# Mutating a minibinder against the acetyltransferase YpeA

The binder covers a surface of YpeA, an acetyltransferase from Staphylococcaceae, where helices bearing aromatic, polar and charged side chains lie beside a group of strands. It is a helical minibinder of 72 residues. All structures and binding effects described here are computed, and none has been measured.

Target sequence: MKLVIRKPEVRDAERISVICSTGWRETVEGQLSKTFQQQTVNYWYSSEKIIQDIKKGSYSFVAETEGTVAGVIGGGMTGGRSAEVYVLYIDKKYRYHGIGKALLHKLTEHHQRKGAKKQWVSVQENNELGMPFYKARGFVQQSVKKTKSAAGEVQVSLRMKRDI

Starting binder sequence: DKEKIREIIELFFEIQQLMLQPGEEARRKAKRLYRELKRKVAEVDEDEFNNMPGINVLIKRLLEDLKELFEQ

Structure prediction before any mutation:
Amino acid sequence: MKLVIRKPEVRDAERISVICSTGWRETVEGQLSKTFQQQTVNYWYSSEKIIQDIKKGSYSFVAETEGTVAGVIGGGMTGGRSAEVYVLYIDKKYRYHGIGKALLHKLTEHHQRKGAKKQWVSVQENNELGMPFYKARGFVQQSVKKTKSAAGEVQVSLRMKRDI
Amino acid sequence: DKEKIREIIELFFEIQQLMLQPGEEARRKAKRLYRELKRKVAEVDEDEFNNMPGINVLIKRLLEDLKELFEQ
């Protein structure tokens, strides 16, 4: 599979919308009502909002394969020579093909050129895709937070870091 | 901090709803709630805020967008 990692363009907005809204709903599954999920998607993942966010640089890179955007990553510098990965979503059809690794590598090079020595991510413990991925990339758990959802479930969120 | 986190989430969704509405009244209310959200986010434990995956990132992005809209 030939993979191109590049900066997003306005023409990518519809694919980014689909990929991000799907991934975001999975991330918040069990935490938010359908109404709040739809309201959030309507605001954040409309074509107009995505185009605005592309122009502002909120999405750092996309992965393109076979003429199709298959994934997106966003992150930024957070001060103190630290950077954060804010979003990483891969289209389900393209998962497990090394796309996430390629996107993270590109973003990490970008962060390193800006002086970052540490890279952070926050991920839920029950995230079956994200937890193994970040651990395999050298992220180490720094803290654990247990919270109760509105339904009374205990949710465990992990703050993870790696040196870069 | 549990009550503060709940208030932050509620403000976040109310502001999102207002931003989807046309009109100056919705914008004025969104600006007032933005100030409250910014204050409450600054008051909570950083680790607790950062451990709301999926939501914390959108709250940070909303604050950045509204800073540009309301403070410039």

Each trial mutates the template, meaning the best design so far, and is compared with it. The starting binder is the first template.

## Trial 1: Q16I

Binder Q16, in helix 1, rests against target T40 and hydrogen-bonds to both T40 and W44. With isoleucine here, the design is predicted to bind much more weakly. No reliable bound structure emerges. Isoleucine's side chain cannot form hydrogen bonds, so the loss of a polar anchor is a likely cause.

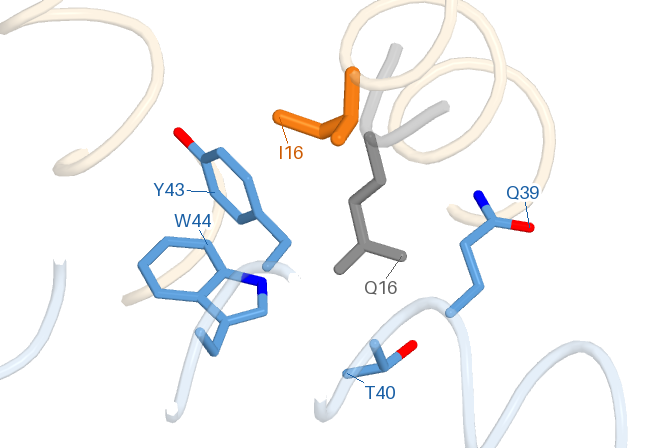
Q16I laid onto the template's pose, with the old side chain in gray, the new one in orange, and target Q39, T40, Y43 and W44 in blue. Here and below, any dashes link polar atoms that lie close in one sampled model; only those that persist from model to model count as bonds in the text.

## Trial 2: E48D/V57A

Binder E48, in helix 3, lies against target K145 in a salt bridge, while V57, in helix 4, contacts target Y86. Shortening both leaves predicted affinity about the same. D48 keeps the salt bridge and A57 only grazes Y86, suggesting that neither original packing contact is essential. The template is unchanged.

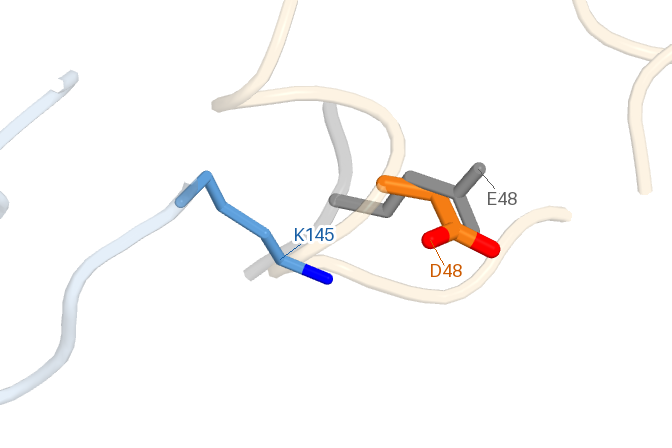
E48D beside target K145.

## Trial 3: Q16W/D47H

Tryptophan replaces binder Q16, the hydrogen-bond partner of target T40 and W44, and histidine replaces D47, which skims target S143 from helix 3. Predicted affinity falls sharply, and the binder cannot be placed with confidence. Trial 1 makes the loss of glutamine the likelier cause, although the two mutations are not separated.

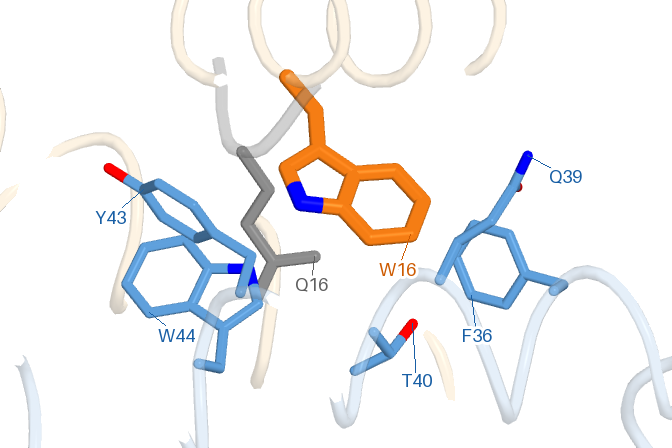
Q16W among target F36, Q39, T40, Y43 and W44.

## Trial 4: L58I

Binder L58, in helix 4, sits against target W24 and W44. Its isomer isoleucine gives a much poorer predicted binder, with no dependable docking arrangement. The two residues have similar size and hydrophobicity, so shape probably matters: branching closer to the backbone may spoil the fit against the tryptophans.

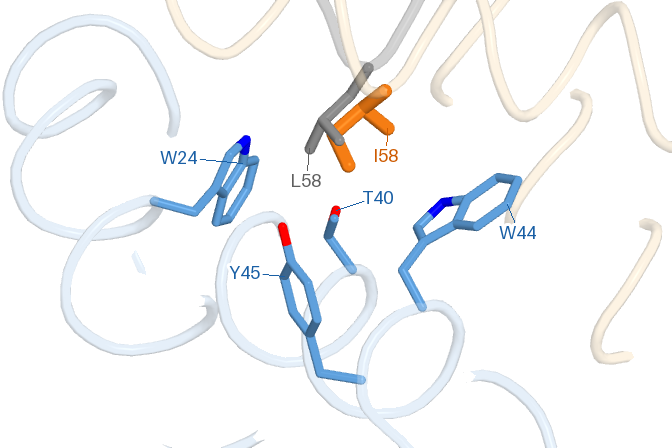
L58I with target W24, T40, W44 and Y45.

## Trial 5: E46D

Binder E46, in helix 3, has no persistent contact with the target. Shortening it to aspartate makes little difference to predicted affinity. D46 also finds no lasting partner and keeps the same charge, which probably explains the tolerance. The mutation is not carried forward.

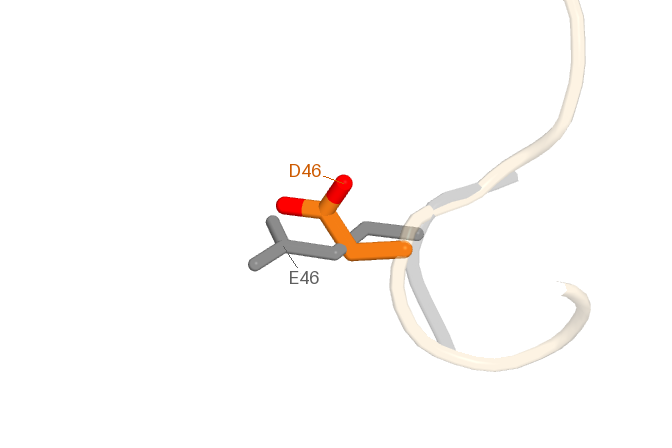
E46D, with no target residue near enough to be drawn.

## Trial 6: E48A/L58F

Alanine replaces binder E48, the salt-bridge partner of target K145, and phenylalanine replaces L58 against target W24 and W44. The variant is predicted to bind far more weakly. Its position on the target is uncertain. An aromatic ring may fit poorly against the tryptophans, but removal of the acid could also contribute.

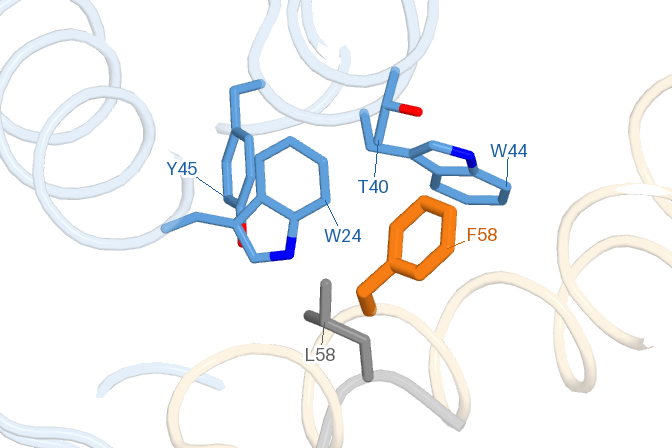
L58F with target W24, T40, W44 and Y45.

## Trial 7: L20I

In helix 1, binder L20 touches target N42 and Y43. The isoleucine variant is predicted to bind about as tightly as the template and is not adopted. I20 keeps only the Y43 contact, and elsewhere binder E48 loses its salt bridge to target K145. Neither lost interaction appears critical.

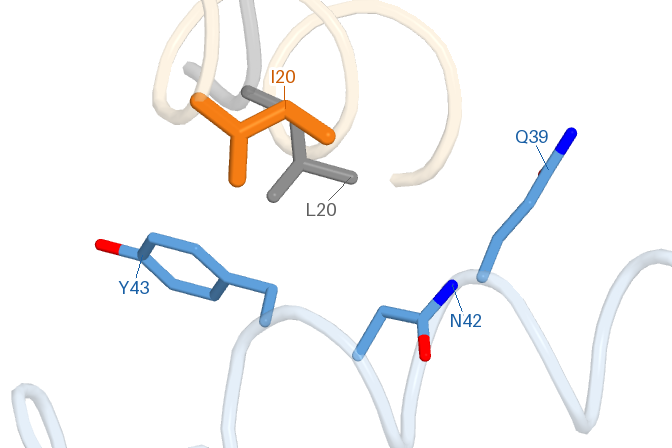
L20I near target Q39, N42 and Y43.

## Trial 8: Q17Y/L20F

Aromatic residues replace two helix 1 side chains: Q17, which brushes target Q39, and L20, which lies on target N42 and Y43. The result is a far poorer predicted binder. No trustworthy complex is available to inspect. One or both rings may crowd the target helix, but their effects cannot be told apart.

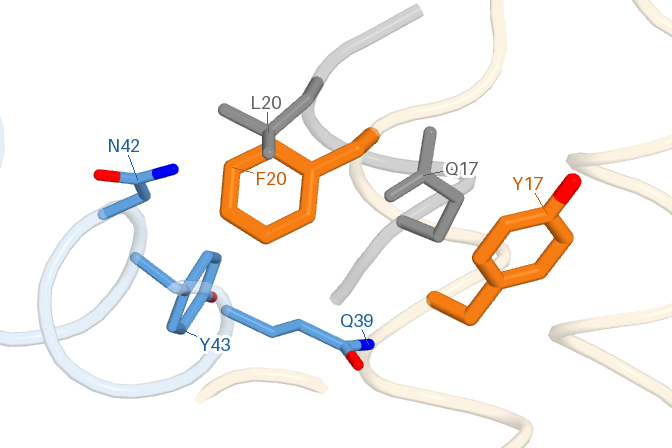
Q17Y/L20F near target Q39, N42 and Y43.

## Trial 9: N51D/P53F

Binder N51, in helix 3, contacts target K145 and S157 and shares a backbone hydrogen bond with the latter. P53, in the following loop, rests on target Q124 and S157. With aspartate and phenylalanine in their places, predicted affinity falls.

D51 retains only the packing against S157, and F53 makes just glancing contact with target V28, Q31 and Q124. Binder E48 also loses its hold on target K145. A looser fit along the strands is a plausible reason, and either mutation could cause it.

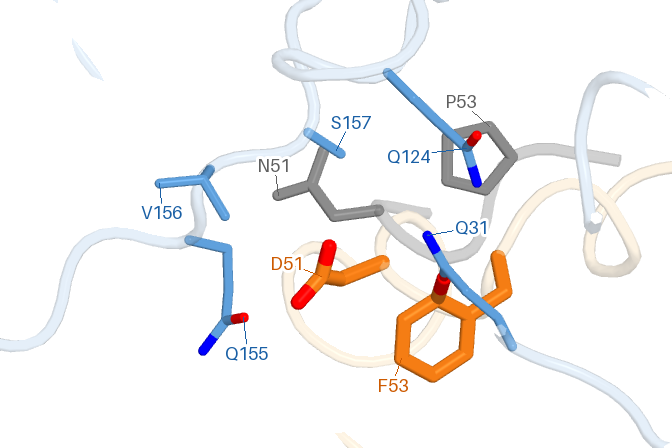
N51D/P53F with target Q31, Q124, Q155, V156 and S157, the old binder laid onto the new pose.

## Trial 10: N50H/N51S

In helix 3, binder N50 lies against target R159 and N51 against target K145 and S157. They make backbone hydrogen bonds with target S122 and S157, respectively. The histidine and serine variant is predicted to bind much more tightly, and it becomes the template.

H50 stays against R159, hydrogen-bonds to S122 and makes a backbone hydrogen bond with S157, while S51 touches K145. Elsewhere, binder E46 gains a salt bridge to target R159, D47 a hydrogen bond to target S143, and K60 a contact with target Y86, although E48 lets go of K145. The pair seems to seat helix 3 better on the strands; this trial cannot divide the credit.

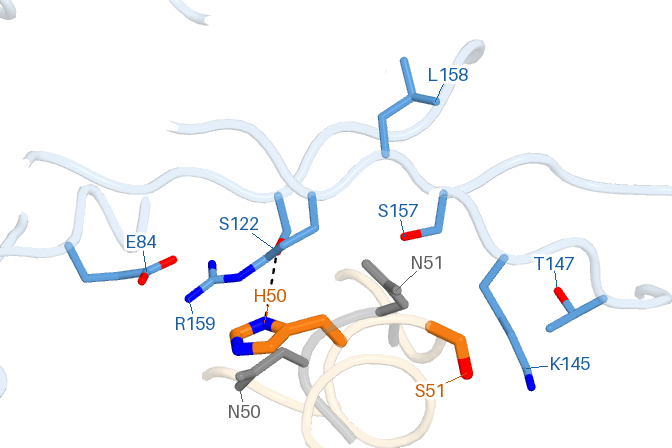
N50H/N51S with target residues including E84, S122, K145, S157 and R159.

## Trial 11: I55F

In the new template, binder I55 in helix 4 contacts target V28 and L32. Phenylalanine here makes a poorer predicted binder.

F55 keeps both partners. Binder H50 gains contact with target E84, and V57 with target V87, while H50's hydrogen bond to target S122 gives way to a backbone one. However, binder E46 and D47 lose their bonds to target R159 and S143. The larger ring may shift the binder at the expense of these polar contacts.

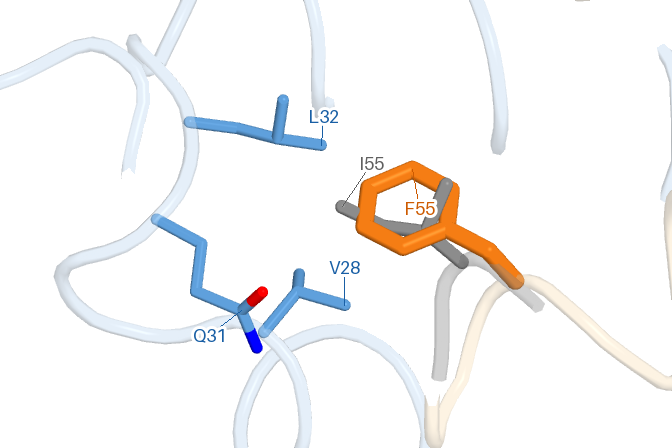
I55F beside target V28, Q31 and L32.

## Trial 12: F13Y/R61K

Binder F13, in helix 1, touches target F36 and has a backbone hydrogen bond with target Q39. R61, in helix 4, lies against target W44. Predicted affinity holds roughly level with tyrosine and lysine, so the template stands.

Y13 contacts F36 and Q39 and hydrogen-bonds to Q39. K61 stays on W44 and forms a salt bridge with target D53, and binder E48 regains contact with target K145. These conservative mutations probably preserve the packing that matters, while the extra contacts bring no evident benefit.

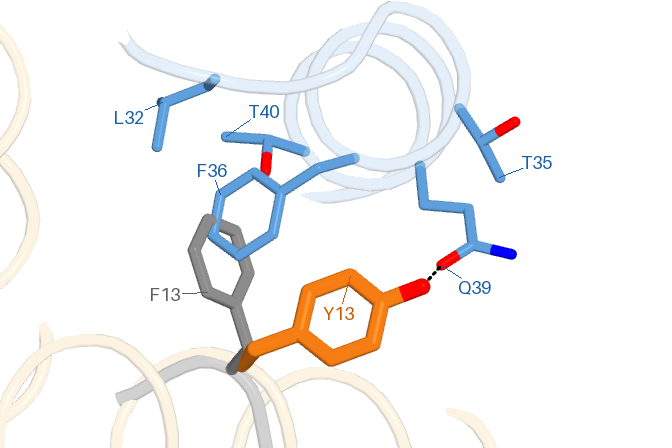
F13Y among target L32, T35, F36, Q39 and T40.

## Trial 13: E68K

Binder E68, in helix 4, forms a salt bridge with target K56. When lysine reverses its charge, predicted affinity falls steeply. K68 has no stable partner, and binder I55 and K60 lose contact with target L32 and Y86, respectively. Exchanging attraction for likely repulsion may loosen the whole helix from the target.

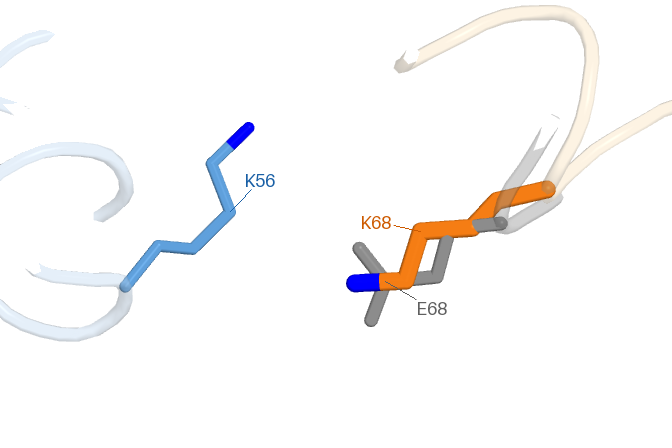
E68K beside target K56.

## Trial 14: R61S

Serine replaces binder R61, whose long side chain rests on target W44. This design is predicted to bind much more weakly and has no well-defined placement. Since lysine is tolerated in trial 12, the position probably needs length to reach W44, a positive charge, or both.

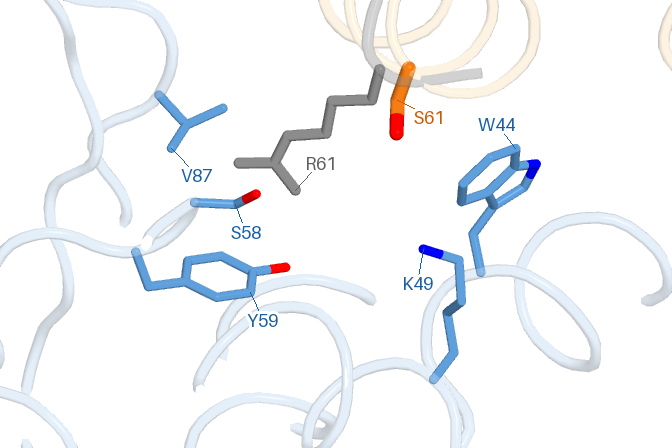
R61S with target W44, K49, S58, Y59 and V87.

## Trial 15: H50N

Binder H50 hydrogen-bonds with target S122 and S157 and leans on target R159. Restoring asparagine while keeping S51 gives a poorer predicted binder. N50 has only faint contact with all three. This isolates a contribution from histidine, whose larger ring probably fills the site better.

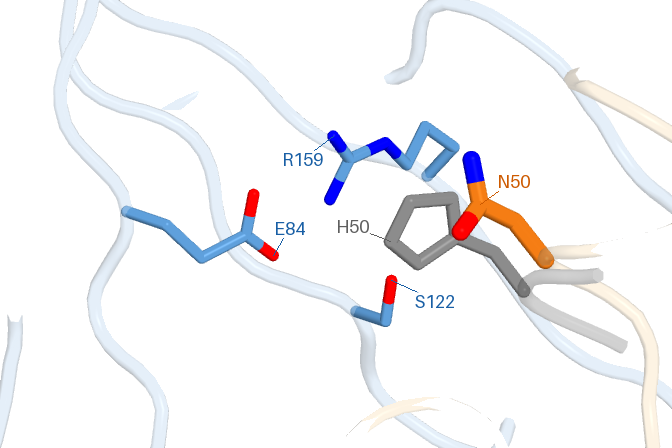
H50N near target E84, S122 and R159.

## Trial 16: Q16M/I55L

Methionine replaces binder Q16, which hydrogen-bonds to target T40 and W44 and lies against target T40 and Y43. Leucine replaces I55, next to target V28 and L32. Predicted affinity falls a long way, and no convincing complex is found. The earlier Q16 variants point to lost hydrogen bonds, though this trial alone cannot exclude an effect of I55L.

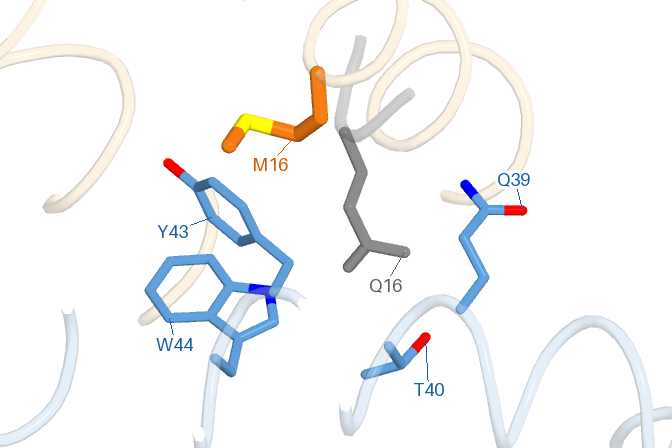
Q16M laid onto the template's pose, with target Q39, T40, Y43 and W44.

## Trial 17: P53I

In the template, the binder's loop residue P53 contacts target Q124. With isoleucine, predicted affinity rises, and the variant becomes the template.

I53 lies across target S122, V123, Q124 and S157. Binder H50 gains contact with target E84 but gives up its hydrogen bonds to S122 and S157. Broader packing on the strands appears to outweigh that loss. Phenylalanine, tried alongside N51D, does not settle there, so shape probably counts as well as hydrophobicity.

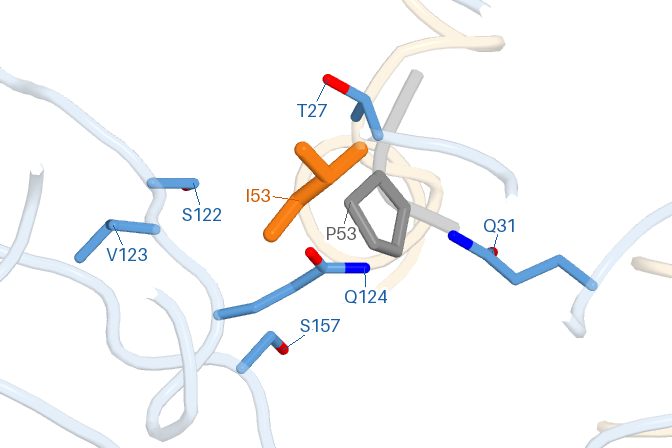
P53I with target T27, Q31, S122, V123, Q124 and S157.

## Trial 18: I55L

Binder I55 now rests on target L32. The leucine variant is an about equally good predicted binder and is not adopted. L55 keeps the same contact, suggesting that either aliphatic shape fits. This also implicates Q16M in trial 16, although the templates differ at position 53.

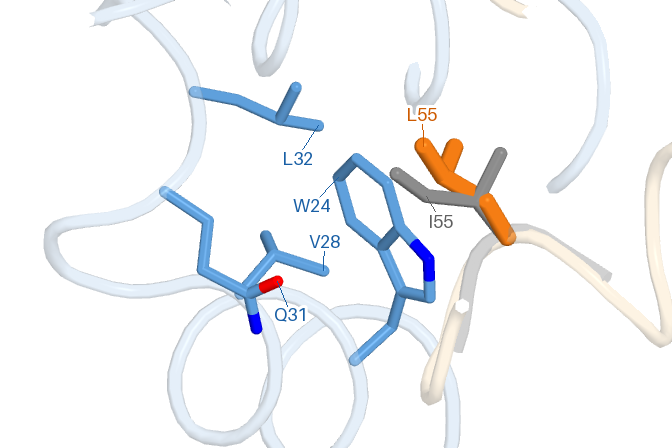
I55L with target W24, V28, Q31 and L32.

## The final design: N50H/N51S/P53I

The best design overall comes from trial 17. It is predicted to bind much more tightly than the starting binder, and its interface is modelled with confidence.

Final binder sequence: DKEKIREIIELFFEIQQLMLQPGEEARRKAKRLYRELKRKVAEVDEDEFHSMIGINVLIKRLLEDLKELFEQ

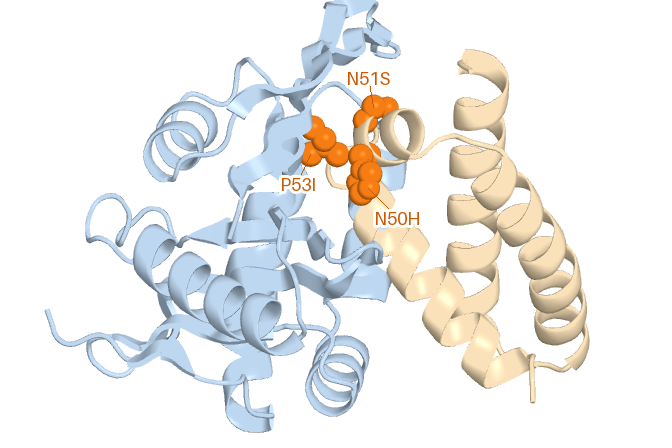
The whole final complex, with the target in pale blue, the binder in pale orange and the side chains of N50H/N51S/P53I as orange spheres.

## What YpeA wants from a binder

Against the target's helices, the predictions favor glutamine at binder position 16, hydrogen-bonded to target T40 and W44, and leucine at 58, fitted against target W24 and W44. They also favor a long, basic side chain at 61 on W44 and an acid at 68 facing target K56. Binder G54 has a backbone hydrogen bond with target W24, and binder D65 forms salt bridges with target K49 and K56, but neither is tested by mutation.

Against the strands, the predictions favor histidine at binder position 50, which in the final model contacts target E84 and hydrogen-bonds to target R159, and isoleucine at 53, spread over target S122 to Q124 and S157. Serine at 51 accompanies them, though its own contribution is unresolved. Conservative mutations at binder positions 13, 20, 46, 48, 55 and 57 appear tolerated in the templates where they are tried.

The predictions argue against hydrophobic replacements at binder position 16, a different shape at 58, a short side chain at 61 and a positive charge at 68. They also call for caution with added bulk: phenylalanine lowers predicted affinity alone at 55, and as one of a pair of mutations at 20, 53 and 58.